Designing a minibinder against a PadR-type transcription regulator

This site asks a binder to handle exposed hydrophobic side chains and positive charges side by side. On the target, a PadR N-terminal domain-containing transcription regulator from Micrococcales, a helix presents tyrosine and leucine among arginines, with strands and a loop nearby. Covering the nonpolar surface must be reconciled with leaving the charges either paired or in water.

Target sequence: MTSIVLGMQDYEFHGALLKDWEAVYRQGLLTFWTFTVIRERGGDVSQIRQWIAESTEGTYNPAEQTLYRQLRRHLDVGLVELRKVPGAGGPPKNEFQLTDSGSALLTQFAQRNIRLFDQPSVRHLLEEGSA

Starting design, a 68-residue minibinder: MKKKKRYPWLTREERIDEILFYYQIDADVVMRLAGKPAKSEEEFEEFLESLSDDELQDLFNEVIDQFE

All structures and outcomes here are computational predictions, judged at the interface, and none is a measurement.

In the starting design, the binder's first helix supplies Glu18 and Tyr22, which form a salt bridge and a hydrogen bond with target Arg72. Binder Phe21 lies against target Arg72 and Leu75, and binder Ile25 against target Tyr68, Leu75 and Phe96. Target Tyr68 also meets binder Asp26 and, from the fourth helix, Phe67. To one side, binder Asp28 pairs with target Lys93 and binder Met31 touches target Pro91. Every substitution below is in the binder and is made on the working design, the best so far.

F21Y+F67I gives a much poorer predicted binder. It adds a hydroxyl to the ring beside target Arg72 and Leu75 and puts a branched side chain against target Tyr68. No reliable pose emerges, so the new contacts are unknown and neither substitution can be singled out.

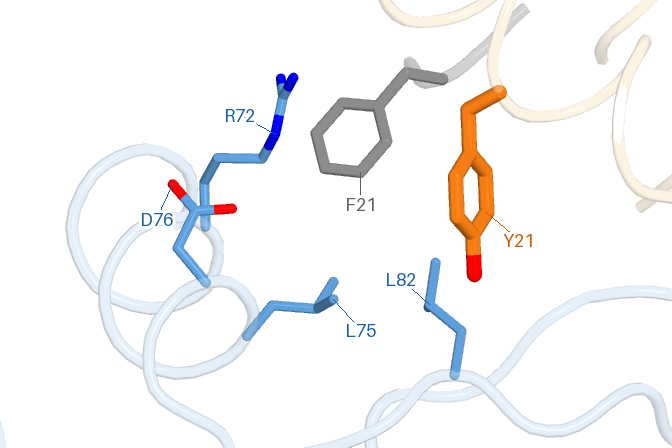
F21Y near target Arg72, Leu75, Asp76 and Leu82, with the old side chain gray, the new one orange and target residues blue. Here and below, any dashes link polar atoms that lie close in one sampled model; a bond that most other predictions lack is treated as absent in the text.

K39R+F67Y is also a much poorer predicted binder and cannot be placed with confidence. Binder Lys39, in a loop, only grazes target Pro92, and arginine keeps its charge. Suspicion therefore falls on the hydroxyl added next to target Tyr68, though it is not tested alone.

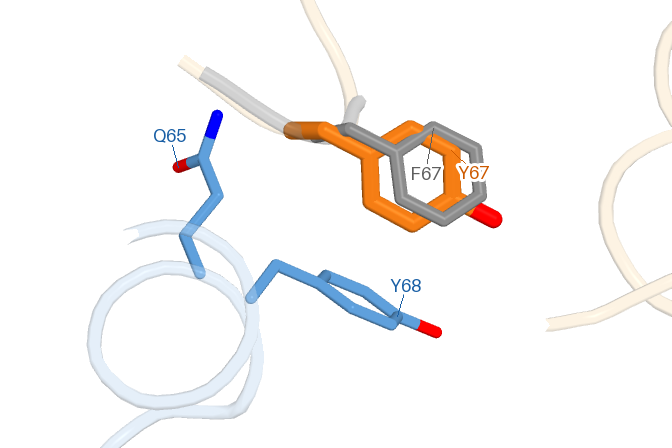
F67Y overlaid on the earlier pose, with target Gln65 and Tyr68.

With E18M+D26L+A38M, the candidate is a far poorer predicted binder, lacking a dependable pose. Nonpolar side chains replace the acids that bond to target Arg72 and Tyr68, and a larger residue enters the loop near target Pro91. Leaving those polar groups unpartnered may be costly.

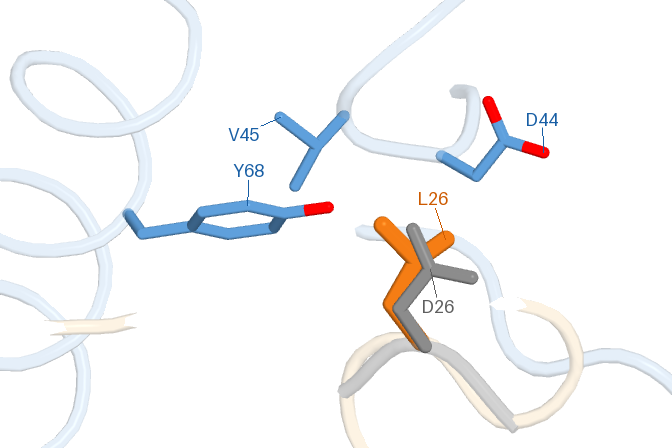
D26L overlaid on the earlier pose, with target Asp44, Val45 and Tyr68.

Y22E+D65T+Q66W yields a much poorer predicted binder. Glutamate could in principle pair with target Arg72, but it lacks the ring that Tyr22 lays against that residue. The other substitutions alter the fourth helix near target Gln65, and the uncertain pose leaves the cause open.

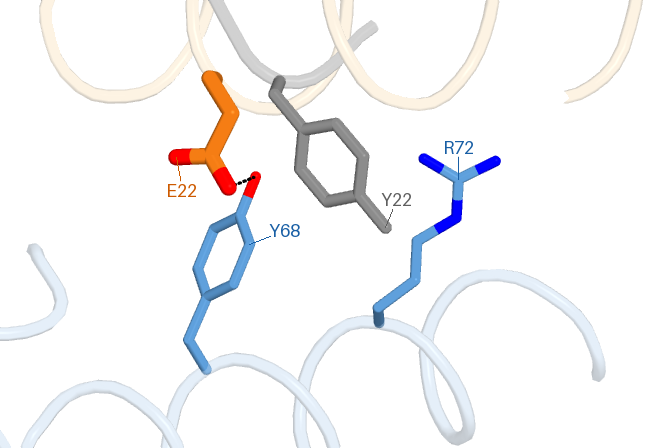
Y22E with target Tyr68 and Arg72.

D65H+F67H+E68R makes a far poorer predicted binder, with no credible placement. Binder Asp65 and Glu68 make backbone hydrogen bonds with target Gln65, and Glu68 also with target Arg69. The substitutions make this end more positive beside the target's arginines and put a polar ring against target Tyr68, both plausible penalties.

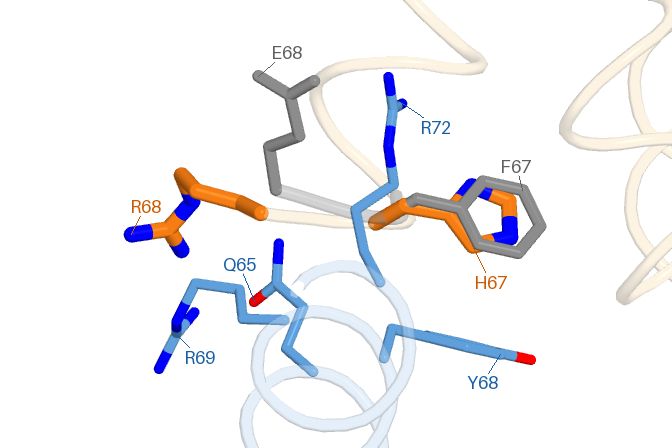
E68R and F67H overlaid on the earlier pose, with target Gln65, Tyr68, Arg69 and Arg72.

I25F+F67L+E68D is a much poorer predicted binder. A rigid ring may fit badly where Ile25 sits among target Tyr68, Leu75 and Phe96. However, the binder's contact with that tyrosine at position 67 and its terminal acid change too, and the model offers no trustworthy pose to separate the effects.

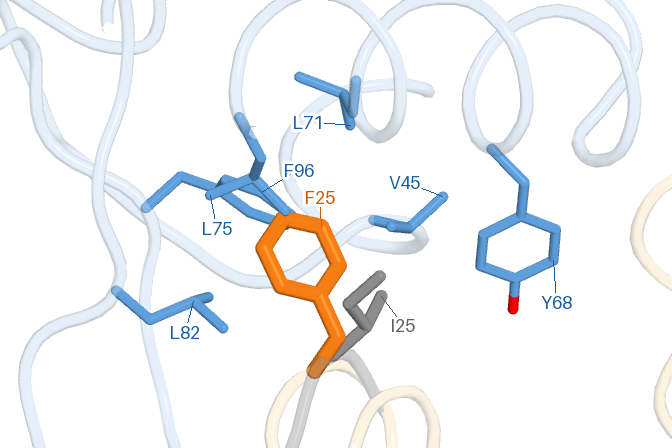
I25F overlaid on the earlier pose, with target Val45, Tyr68, Leu71, Leu75, Leu82 and Phe96.

I25M+A38G is a better predicted binder and becomes the working design. In the first helix, Met25 keeps the isoleucine's contacts with target Tyr68, Leu75 and Phe96 and extends to Leu71 and Arg72. Binder Gly38 gives up a faint contact with target Pro91, while binder Gln24 adds to its hydrogen bonding with target Asn94. Methionine's long, flexible chain probably fills the hydrophobic patch more fully, although the glycine may contribute.

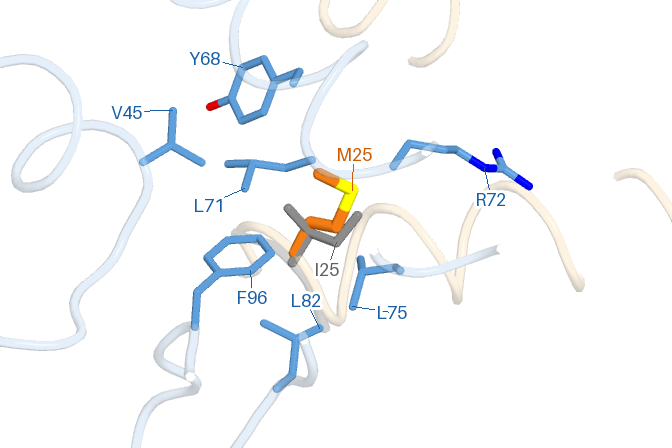
I25M with target Val45, Tyr68, Leu71, Arg72, Leu75, Leu82 and Phe96.

F21N+Y22W+E41D produces a much poorer predicted binder whose pose is unresolved. Asparagine removes nonpolar cover from target Arg72 and Leu75, and tryptophan replaces the hydroxyl-bearing ring at Arg72 with a bulkier one. Either seems likelier to matter than shortening binder Glu41, which only brushes target Lys84 from the third helix.

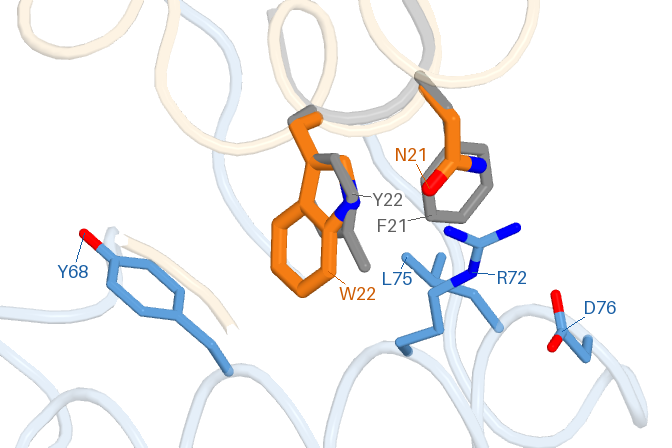
F21N and Y22W overlaid on the earlier pose, with target Tyr68, Arg72, Leu75 and Asp76.

For E18P+E68M, the result is a far poorer predicted binder without a convincing pose. Proline cannot form the salt bridge to target Arg72 and may distort the first helix. Methionine removes another acid, at the terminal residue that bonds to target Arg69.

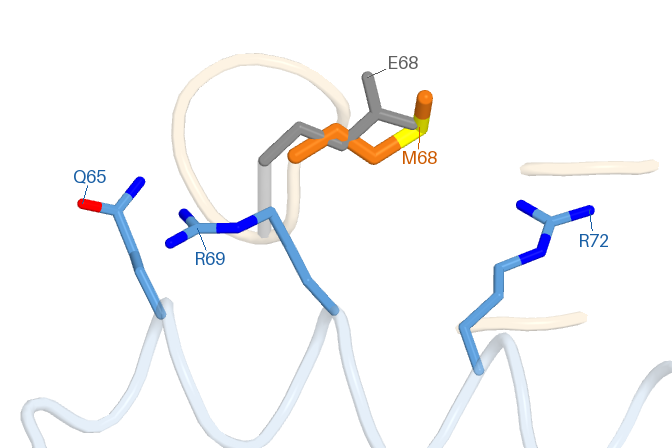
E68M overlaid on the earlier pose, with target Gln65, Arg69 and Arg72.

Q24S+D26V+F67M is a much poorer predicted binder. Serine shortens the side chain that reaches target Asn94, valine cannot hydrogen bond to target Tyr68, and methionine replaces the ring on that same tyrosine. With the placement uncertain, these changes cannot be told apart.

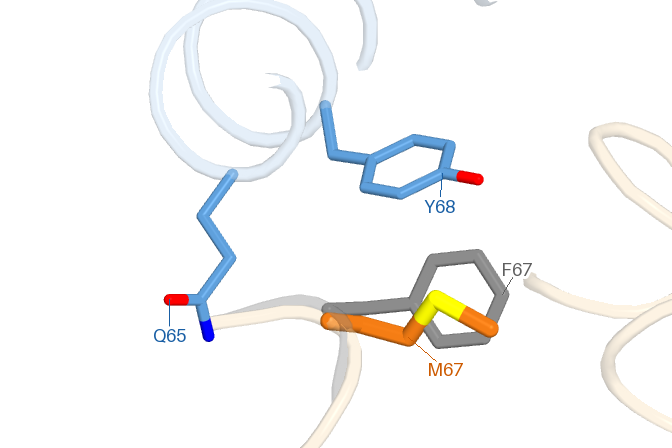
F67M overlaid on the earlier pose, with target Gln65 and Tyr68.

E18D+Q24F+F67V likewise gives a much poorer predicted binder and no reliable pose. Aspartate keeps the charge but may fall short of target Arg72. Phenylalanine lacks the amide facing target Asn94, and valine offers target Tyr68 less surface.

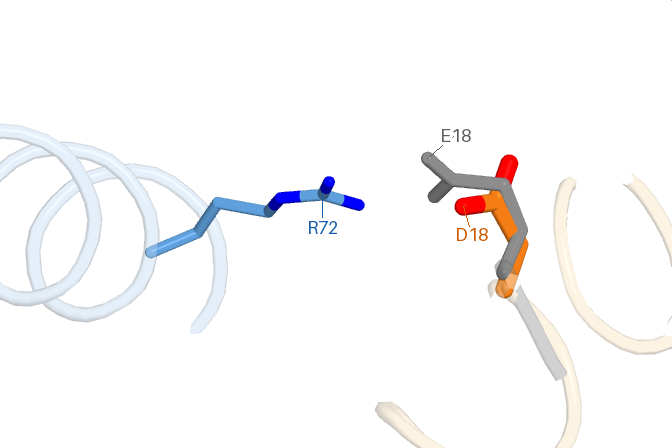
E18D overlaid on the earlier pose, with target Arg72.

E18P+Y22H is a far poorer predicted binder, again with no settled position. Both polar partners of target Arg72 are replaced, one by a helix breaker and the other by a shorter ring. The outcome is consistent with that arginine being an anchor, though proline could also harm the fold.

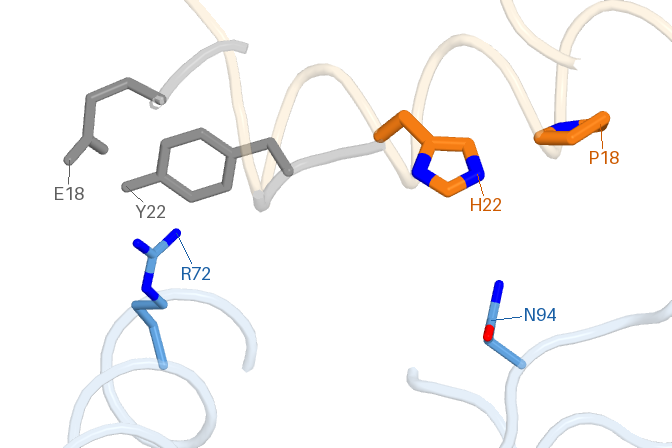
Y22H and E18P with target Arg72 and Asn94.

P37S+F67M makes a better predicted binder, and both substitutions enter the working design. Met67 rests on target Tyr68 as phenylalanine did, so a ring is not essential there, and loop position 37 has no steady contact before or after. Elsewhere, binder Met25 gains packing and a backbone hydrogen bond with target Val45, while binder Asp26 approaches the like charge of target Asp44. Binder Gln24 loses its bonds to target Asn94, and binder Tyr22 its packing on target Arg72. The gain may reflect this adjustment, but neither substitution is isolated. The earlier setback with F67M may have come from its companion substitutions.

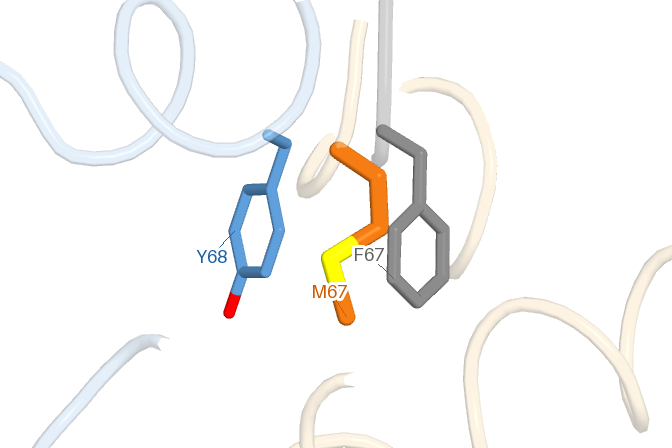
F67M with target Tyr68.

Q24M+M67L+E68D is a much poorer predicted binder, with no dependable pose. Binder Gln24 and Glu68 now touch the target only lightly, so the old contacts explain little. Branched leucine may suit target Tyr68 less well than methionine, but both candidates containing it also shorten the terminal acid.

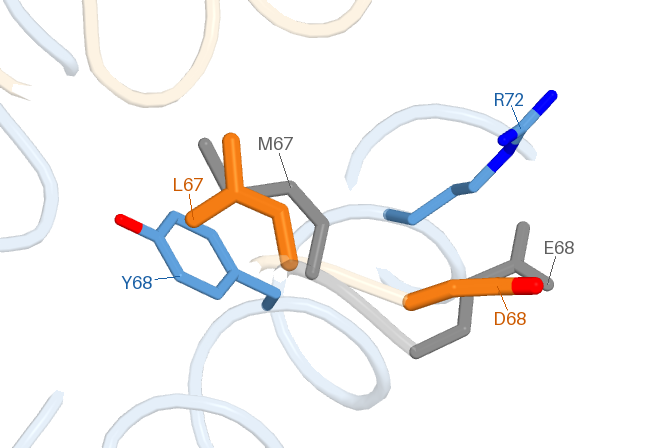
E68D and M67L overlaid on the earlier pose, with target Tyr68 and Arg72.

D26A+A34S is about an equally good predicted binder and is not carried forward. Ala26 still touches target Tyr68 but loses the hydrogen bonds to it and to target Ser46, along with the repulsion near target Asp44. Position 34, in the second helix, stays out of steady contact. Binder Met25 leaves target Val45, while binder Tyr23 meets target Pro91 and Pro92 and binder Gln24 regains a backbone bond to target Asn94. Losses and gains may cancel, and the acid at position 26 appears dispensable here.

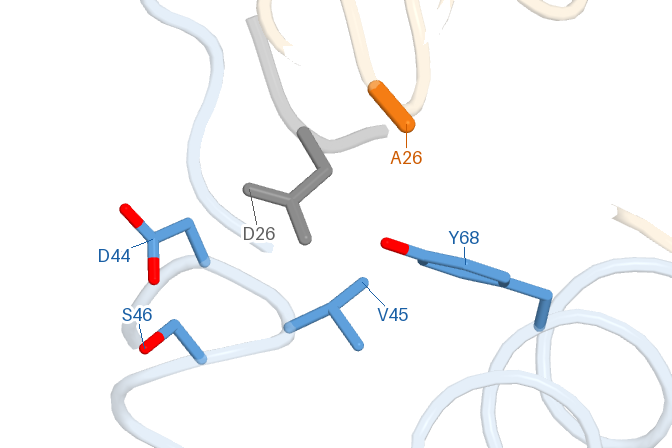
D26A with target Asp44, Val45, Ser46 and Tyr68.

E18Y+Q24L+E68T gives a poorer predicted binder, and one that sits differently. In place of the salt bridge to target Arg72, Tyr18 hydrogen bonds to target Glu64 and lies against Glu64, Gln65 and Tyr68. The formerly light contacts also change, with Leu24 making a backbone bond to target Asn94 and Thr68 touching target Glu64. These apparently do not make up for the original arrangement around Arg72.

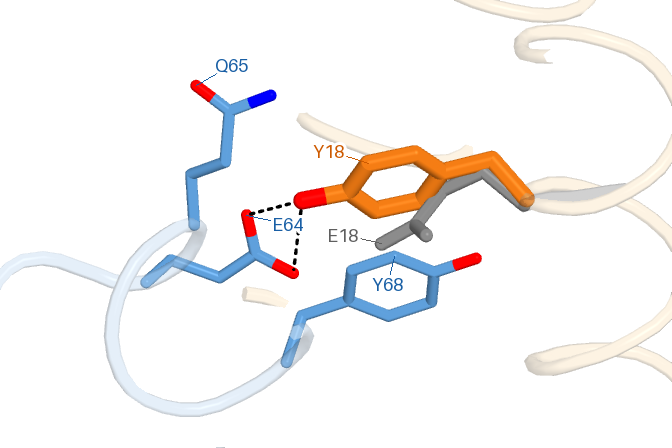
E18Y with target Glu64, Gln65 and Tyr68, the old binder overlaid on the new pose.

F21I+Q24R+Q66K is a better predicted binder and takes over as the working design. Ile21 keeps the contact with target Arg72 but not Leu75. Arg24 restores a backbone hydrogen bond to target Asn94, and Lys66 gives up glutamine's bond to target Glu64, only skimming Gln65 and Tyr68. Binder Glu68 regains backbone bonds to target Gln65 and Arg69, binder Asp26 moves clear of target Asp44, and binder Met25 releases target Val45. The benefit may come from how the whole binder seats, and no single substitution can claim it.

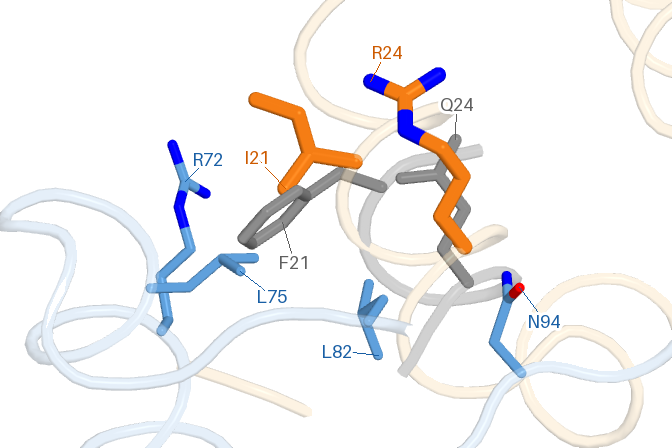
F21I and Q24R with target Arg72, Leu75, Leu82 and Asn94.

D54E+D58E is a comparable predicted binder, leaving the working design unchanged. Both positions lie in the fourth helix without steady target contact, before or after, so lengthening these acids probably alters little at the interface.

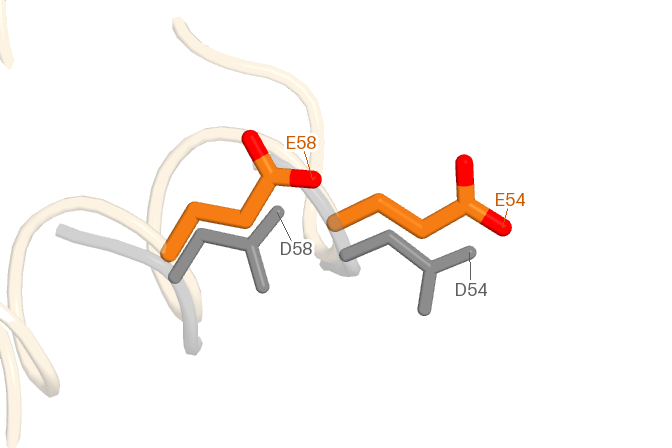
D54E and D58E, with no target residue close enough to draw.

The best design overall carries F21I+Q24R+I25M+P37S+A38G+Q66K+F67M. It is a far better predicted binder than the start, with a confidently modelled interface.

Final design: MKKKKRYPWLTREERIDEILIYYRMDADVVMRLAGKSGKSEEEFEEFLESLSDDELQDLFNEVIDKME

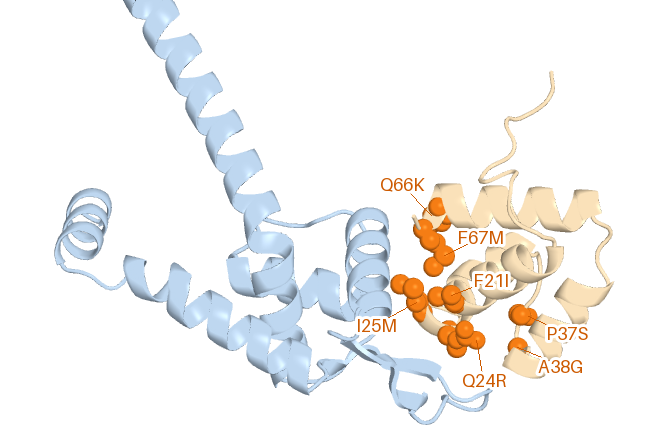
The whole final complex, with the target pale blue, the binder pale orange and side chains that differ from the start as orange spheres.

The predictions favor a binder organized around target Arg72 and Tyr68. Arg72 takes a glutamate at binder position 18, a tyrosine hydrogen bond from 22 and nonpolar packing from 21, where isoleucine serves. A long, flexible hydrophobic side chain, methionine here, suits position 25 and the patch formed by target Tyr68, Leu71, Leu75 and Phe96. Methionine at binder position 67 also suits Tyr68, while position 26 tolerates aspartate or alanine. Backbone hydrogen bonds from binder positions 24, 65 and 68 to target Asn94, Gln65 and Arg69 line the edges.

The predictions argue against replacing binder Glu18, Tyr22 or Glu68, placing polar residues at 21, putting a ring at 25, or using branched or polar side chains at 67. Each of those changes appears only alongside others, so these cautions are inferences to be checked one substitution at a time.